Side-chain replacements in a minibinder for a Weissella protein

The target was an ABM domain-containing protein from Weissella.

Target sequence: MPEYLHTTFGSKEVLTAIRNQHLNQHLLLTVDDADPYRYQLIEKTSDSDSVFTTPTSYEILSEQGETAELRGWLNFHFITVPEQGRANFIRRWNAFQERDFTGVAGFISSYLLQRVDEPQQLAVLTTWTMKDFWLVWQADNQSPLKDYQTEGNRYGLRDAQYSFVAFAKQDLK

Starting binder sequence: SLNEMLNAEEIKEIIRRLARQKGYTEDEVEAIADIFDQAAGPDLTYKKRFVKMIFDHVMDELEELKALQ

The predicted pose of the binder on its target:
């Protein structure tokens, strides 16, 4: 059964209100590490229809690790792969994902994502207890994405990093 | 041993103790533990040597939350 990530962007106030309307769905509120005013709310579900009015939606093509709930610090890499070569990219990423995260400290999960409405647009998402674990891991590891870093950025490779926004379950005095 | 593997509950208990030693209130102690719990993989284990790094991170997150209030 296919699973999806649905995302939406907005201000903290707007996205917090949406999350509070859907507490039973465990929506993950995050903030862009490069822009403290840009928030992202994320839903992982088997439902192809999102609770968001105007989502960016991805089908999860493969996953590894603890994937029941989305948690932690998020590291996205976005890539545009033309239809020719797409199956090869997916195969190479899946082989890497299955093999290279075993025993990695602080690693939670990894996802290969494909935009539902634009199938040439793929993303890889890895999630970590803290960014510091990812920094250690990336220093010693080679990802298949390295082969897609071209002079003119032909594949549109870019990254985005999001920190989860902790619930304030009580007033802090 | 610093190579001892700890689950999330064991990490939270150490974090609570460290936060109390730093003089945090009981509400703040539980908030620090809750921040870790929100980021923890429920079936993951962590080497004991990473506990201080984890604690410093979640303490900084709590202080950031307090500054925004």
């Amino acid at each position: 059964m296919p699973e999806y990530l649905h995302t939406t962007f907005g201000s903290k106030e707007v996205l917090t209100a949406i999350r509070n309307q859907h507490l039973n769905q465990h929506l993950l509120l995050t903030v862009d590490d490069a822009d403290p005013y840009r928030y992202q709310l994320i839903e992982k579900t088997s439902d192809s229809d999102s609770v968001f009015t105007t989502p960016t939606s991805y089908e999860i093509l493969s996953e590894q690790g603890e994937t029941a709930e989305l948690r932690g610090w998020l590291n996205f890499h976005f890539i545009t792969v033309p239809e020719q070569g797409r199956a090869n990219f997916i195969r190479r990423w899946n082989a890497f994902q299955e093999r290279d995260f075993t025993g990695v400290a602080g690693f939670i999960s990894s996802y290969l994502l494909q935009r539902v409405d634009e199938p040439q647009q793929l993303a890889v998402l890895t999630t970590w207890t803290m960014k510091d674990f990812w920094l250690v891991w990336q220093a010693d590891n080679q990802s298949p994405l390295k082969d897609y870093q071209t002079e003119g950025n032909r594949y549109g490779l870019r990254d985005a990093q999001y920190s989860f926004v902790a619930f304030a379950k009580q007033d802090l005095k | 041993s610093l190579n001892e593997m700890l689950n999330a509950e064991e990490i939270k208990e150490i974090i609570r103790r460290l936060a109390r030693q730093k003089g945090y209130t009981e509400d703040e102690v539980e908030a620090i533990a809750d921040i870790f719990d929100q980021a923890a993989g429920p079936d993951l284990t962590y080497k004991k040597r990473f506990v201080k790094m984890i604690f410093d991170h979640v303490m900084d997150e709590l202080e950031e939350l307090k500054a925004l209030q």

All structures and effects on binding described here were computed predictions, not measurements.

1. The first mutant carried K66R in helix 3 of the binder, where Lys66 rested against target Leu172. Against the starting sequence, which served as the working design, K66R likely lost on binding. The mutant could not be placed reliably on the target. Since the positive charge was preserved, the broader guanidinium group may have been a poorer fit.

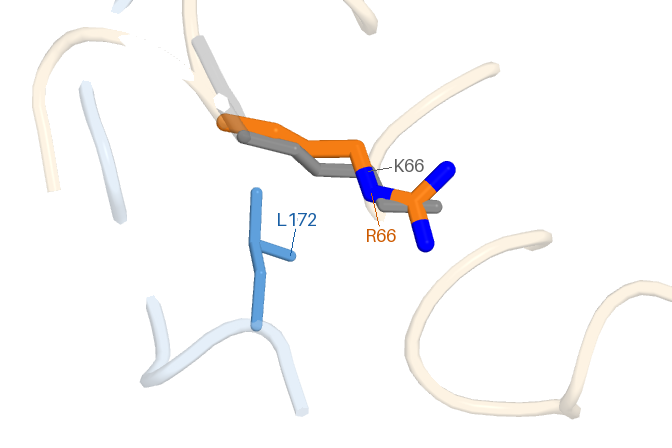
K66R near target Leu172, overlaid on the earlier design's pose, with the old side chain gray, the new one orange and the target blue. Dashes in these pictures mark polar contacts in a single prediction; the text follows the consensus of the predictions, so the two can differ.

2. L62V shortened a helix 3 leucine that only grazed target Leu172. The prediction made L62V a loser for binding the target. No dependable model of the complex emerged, but valine branches at its β-carbon and favors helices less than leucine does, so it may have unsettled helix 3.

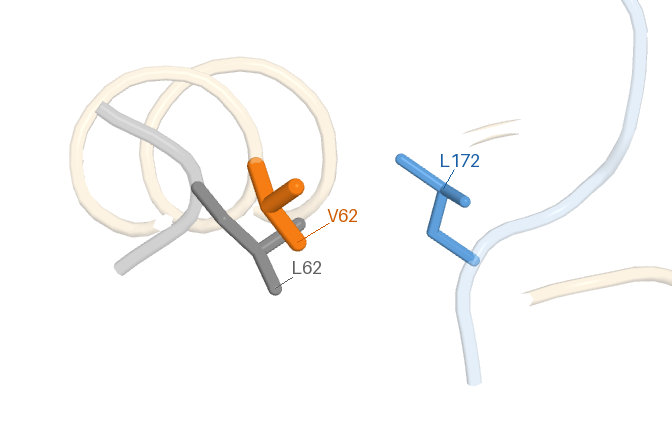
L62V beside target Leu172.

3. D43K reversed a charge in the binder's loop between helices 2 and 3, where Asp43 lay against target Glu66 and made a backbone hydrogen bond to it. As far as predicted binding went, D43K was beneficial. Lys43 still leaned on Glu66, although binder Gln38 lost contact with target Ala166. Relief of repulsion between two carboxylates was the probable cause, and D43K entered the working design.

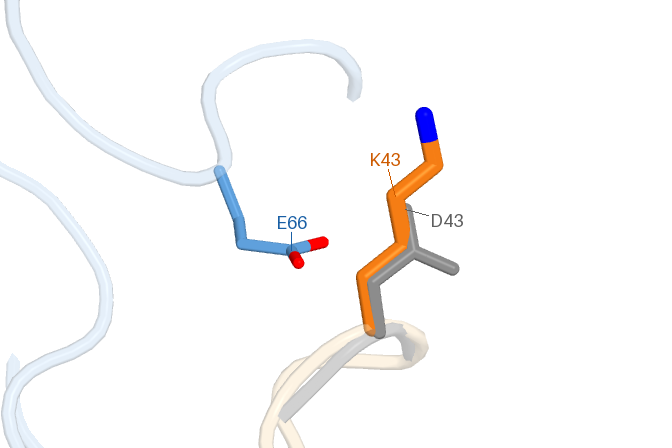
D43K beside target Glu66.

4. G41A/Y46Q altered two residues of that loop. Gly41 had lightly touched target Ile108 and Thr129, while Tyr46 had packed against Thr129 and hydrogen-bonded to it. Judged against the working design, this mutant's predicted hold on the target was far looser. Its bound position was uncertain. Crowding by the new methyl group or loss of the aromatic ring could have been responsible, but the two effects were not separable.

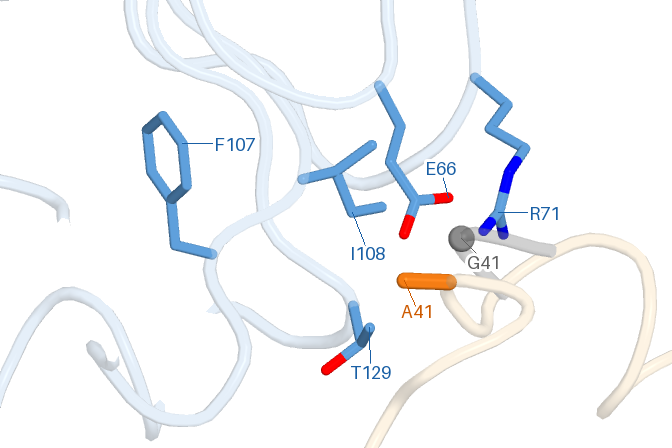
G41A with target Glu66, Arg71, Phe107, Ile108 and Thr129.

5. P42L replaced the loop proline that lay against target Arg71. With P42L swapped in, the design ended up a much weaker binder in the prediction. No trustworthy contacts could be assigned, though the larger leucine may have been hard to accommodate where the loop met the target.

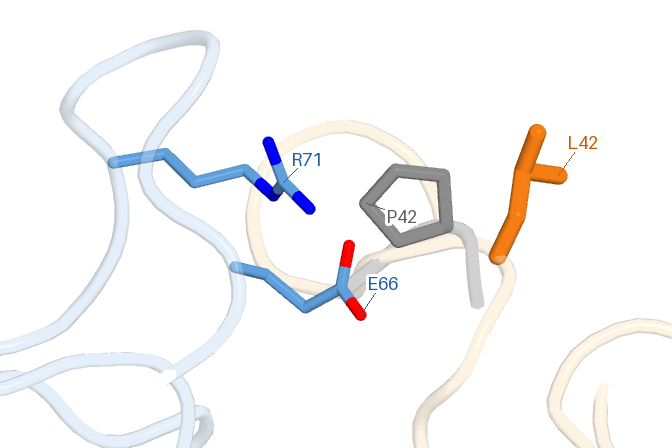
P42L with target Glu66 and Arg71.

6. G41V placed a branched side chain on the loop glycine that skimmed target Ile108 and Thr129. Against the working design, G41V likely lost on binding. Yet Val41 packed against target Glu66 and Ile108, binder Lys43 formed a salt bridge with Glu66, binder Ala40 made a backbone hydrogen bond to target Arg71, and binder Gln38 regained target Ala166. These gains did not explain the result; perhaps valine strained a backbone conformation that suited glycine.

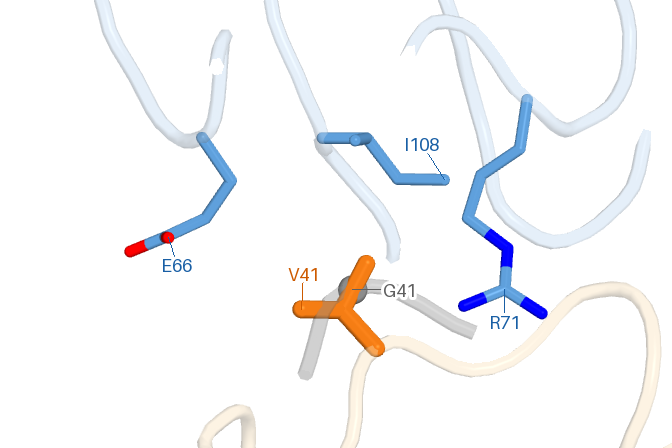
G41V with target Glu66, Arg71 and Ile108.

7. I54E introduced an acid into helix 3, where Ile54 had rested on target Met130. By computation, I54E was a heavy loser for binding the target. The mutant had no well-defined placement. A carboxylate is costly to withdraw from water, and it presumably could not substitute for a hydrocarbon beside methionine.

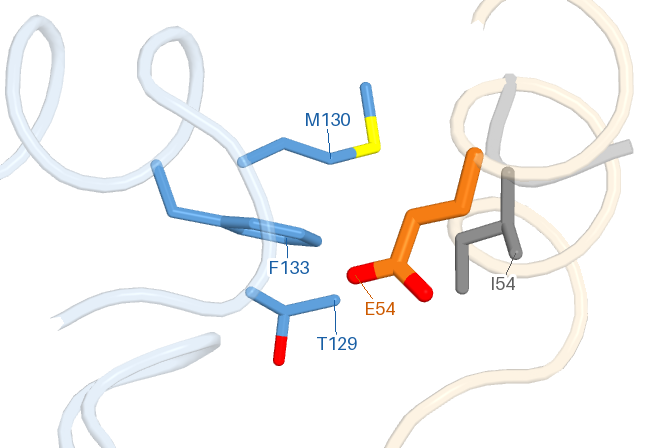
I54E overlaid on the earlier design's pose, with target Thr129, Met130 and Phe133.

8. Q38E/M53E added two acids. Gln38, in helix 2, had contacted target Phe164 and Phe167 and hydrogen-bonded to the latter's backbone; Met53, in helix 3, had lain across target Met130, Asp132 and Phe133. For predicted binding, the pair was severely detrimental. No reliable complex was obtained. Glu53 may have repelled target Asp132, and Glu38 lacked glutamine's side-chain hydrogen bond donor, but neither replacement was tested alone.

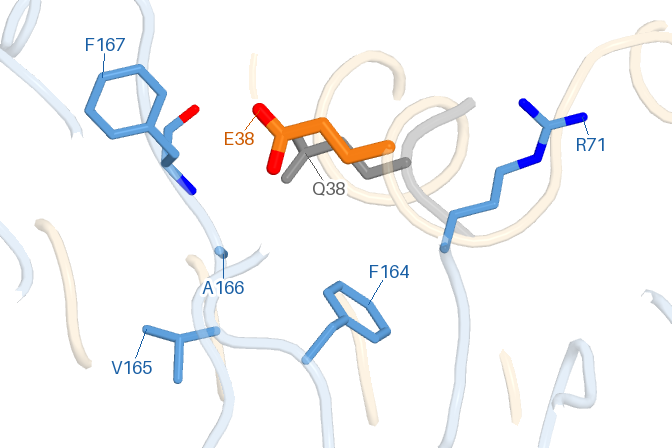
Q38E with target Arg71, Phe164, Val165, Ala166 and Phe167.

9. E61K reversed the charge of a helix 3 glutamate that made only glancing contact with target Ala166. Judged against the working design, the mutant's modelled grip was far firmer. Lys61 hydrogen-bonded to the backbone of target Phe164 and packed against Phe164 and Ala166. Binder Ile35 also reached Phe164, and binder Gln38 and Leu44 gained backbone hydrogen bonds to target Gly72 and Glu66, respectively, while binder Leu62 and Leu65 lost some packing. Either the new contacts or removal of an ill-placed acid could have accounted for the gain. E61K was carried forward.

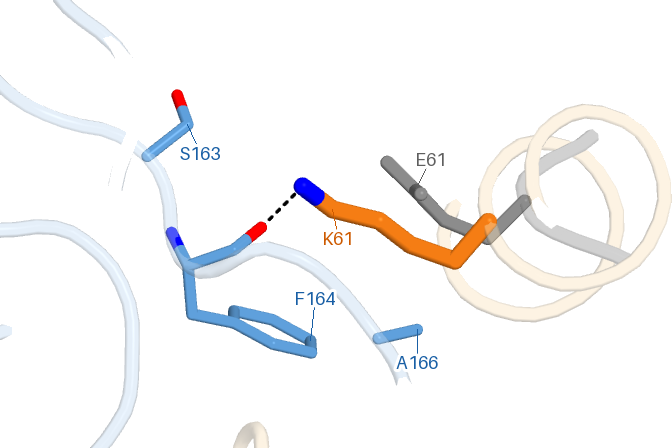
E61K with target Ser163, Phe164 and Ala166.

10. K66D put a short acid in place of the helix 3 lysine, which by now only brushed target Leu172 and Lys173. Swapping in K66D gave what was expected to be a weaker binder. Asp66 made no lasting contact with the target. Binder Ala31 lost its packing against target Leu172, binder Gln69 its hydrogen bond to that residue's backbone, and binder Ile35 its contact with target Phe164. Since arginine had also fared worse, lysine's slender, flexible chain may have mattered beyond its charge.

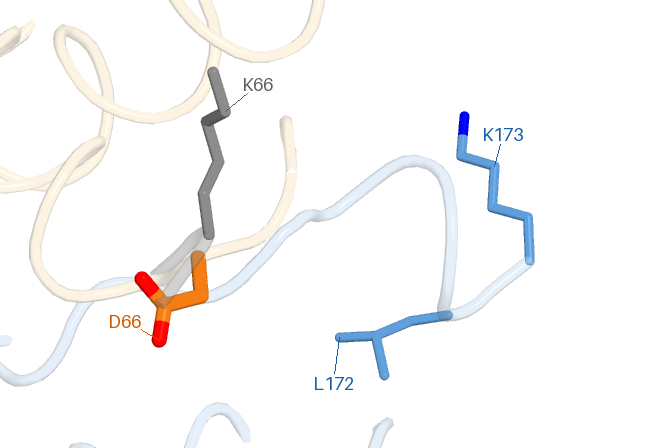
K66D with target Leu172 and Lys173.

11. P42A trimmed the loop proline, then in marginal contact with target Glu66 and Arg71. Against the working design, P42A likely tied on binding. Ala42 made a backbone hydrogen bond to Glu66, while binder Leu44 gave up its bond and packing there and binder Gln69 stopped packing against target Leu172. Taken with P42L, this suggested that small size mattered more than the proline ring. Proline was retained.

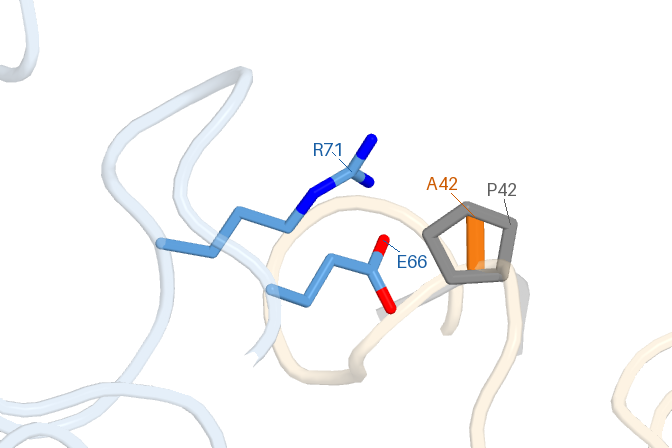
P42A with target Glu66 and Arg71.

12. Q38E/A39M changed neighbors in helix 2. Gln38 had hydrogen-bonded to the backbones of target Gly72 and Phe167 and contacted Phe164 and Phe167; Ala39 had touched Phe164 and made a backbone hydrogen bond to target Thr129. The prediction rated the pair neutral for binding the target, and it was not adopted. Glu38 lost Phe167 but hydrogen-bonded to target His26, while Met39 added packing against target Thr129 and Met130, and binder Ile54 left target Phe133. Gains and losses may have cancelled. The tolerance of Glu38 here cast suspicion on M53E in mutant 8, although Met39 could have masked a cost.

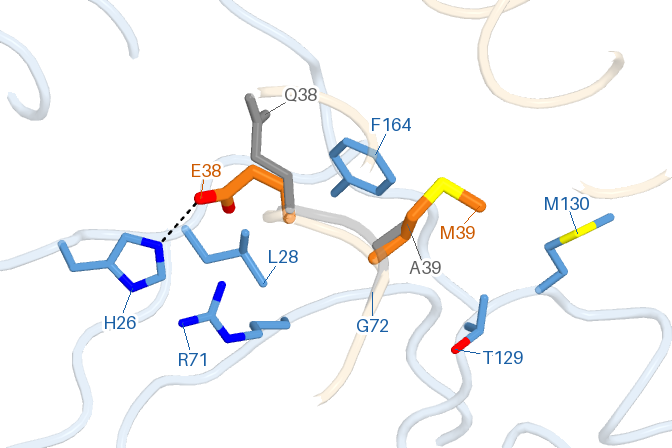
Q38E/A39M with target His26, Leu28, Arg71, Gly72, Thr129, Met130 and Phe164.

13. Y46F/L68D removed the hydroxyl from the loop tyrosine, which had packed against and hydrogen-bonded to target Thr129, and replaced a helix 3 leucine that scarcely reached target Lys12. As far as computed binding went, the pair was beneficial. Phe46 settled against target Gly106, Thr129 and Phe133, and Asp68 formed a salt bridge with Lys12. Binder Ala40 and Lys66 gained packing, whereas binder Lys43 and Leu44 lost backbone hydrogen bonds to target Glu66. Broader nonpolar contact, charge pairing or both may have helped, and the two replacements entered the working design together.

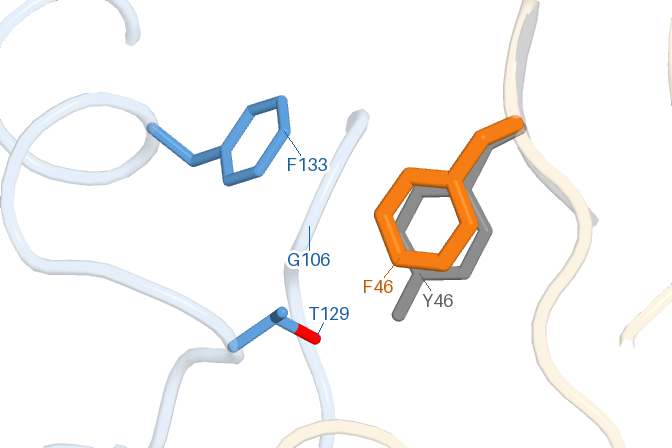
Y46F with target Gly106, Thr129 and Phe133.

14. K61V removed the helix 3 lysine that lay on target Phe164 and bonded to its backbone. Judged against the working design, the predicted hold was neither appreciably firmer nor looser. Val61 merely grazed target Phe164 and Ala166, binder Ile35 lost both, and binder Gln38 traded its bond to target Gly72 for contact with Ala166. The benefit of E61K had therefore probably come mostly from removing glutamate. Lysine stayed in place.

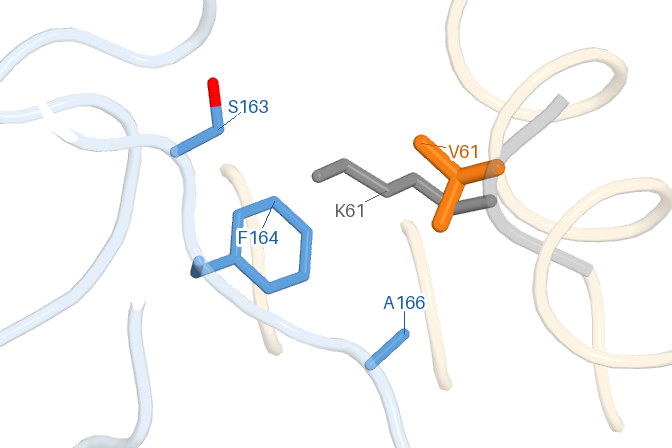
K61V with target Ser163, Phe164 and Ala166.

15. F50D substituted an acid for the helix 3 phenylalanine that rested against target Phe133. With F50D swapped in, the mutant was predicted to bind much like the working design, and it was not carried forward. Asp50 still contacted Phe133. Binder Leu65 gained target Leu172, while binder Leu44 and Phe46 lost target Ile108 and Gly106, respectively. The position may have been exposed enough for a carboxylate to remain hydrated.

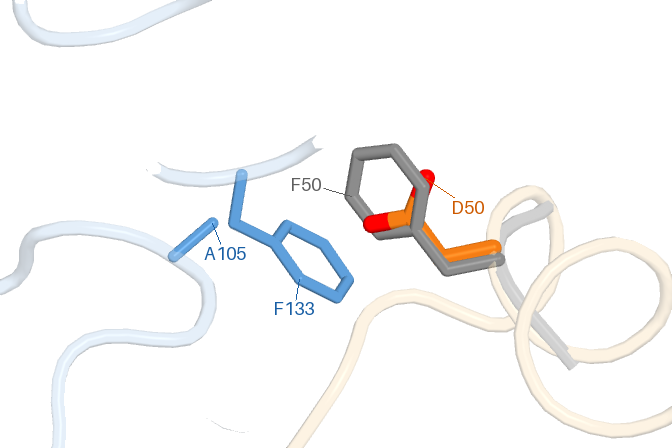
F50D with target Ala105 and Phe133.

The best design overall was mutant 13, which carried D43K/Y46F/E61K/L68D. Its interface was modelled with confidence, and it was predicted to bind far better than the starting sequence.

Final binder sequence: SLNEMLNAEEIKEIIRRLARQKGYTEDEVEAIADIFDQAAGPKLTFKKRFVKMIFDHVMDKLEELKADQ

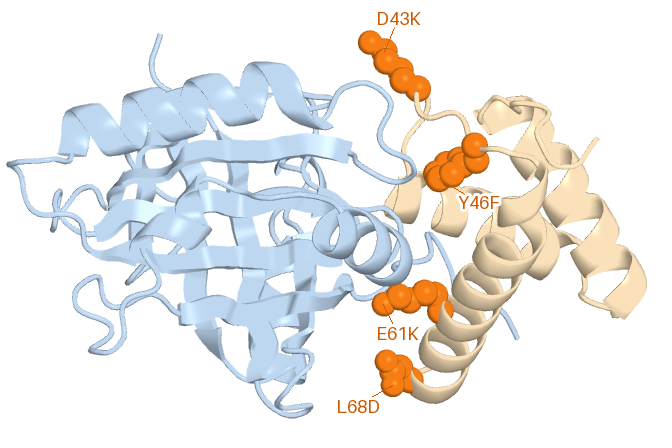
The final complex, with the target pale blue, the binder pale orange and the side chains that differ from the start as orange spheres.

The predictions favored a largely nonpolar interface with suitable charges around it. Binder Ile35, Gln38 and Ala39 gathered at target Phe164, while binder Phe46, Met53, Ile54 and His57 covered the patch formed by target Thr129, Met130 and Phe133. A hydrophobic side chain was preferred at binder position 54; support for an aromatic ring at 46 and methionine at 53 came only from double mutants. The favored charges were binder Lys43 beside target Glu66 and, subject to the same caution, binder Asp68 beside target Lys12.

Elsewhere on the binder, the predictions favored glycine at 41, a compact proline or alanine at 42, lysine or valine at 61, leucine at 62 and lysine at 66, while position 50 accepted either phenylalanine or aspartate. They argued against bulk at loop positions 41 and 42, and against acids at 43, 54, 61, 66 and possibly 53.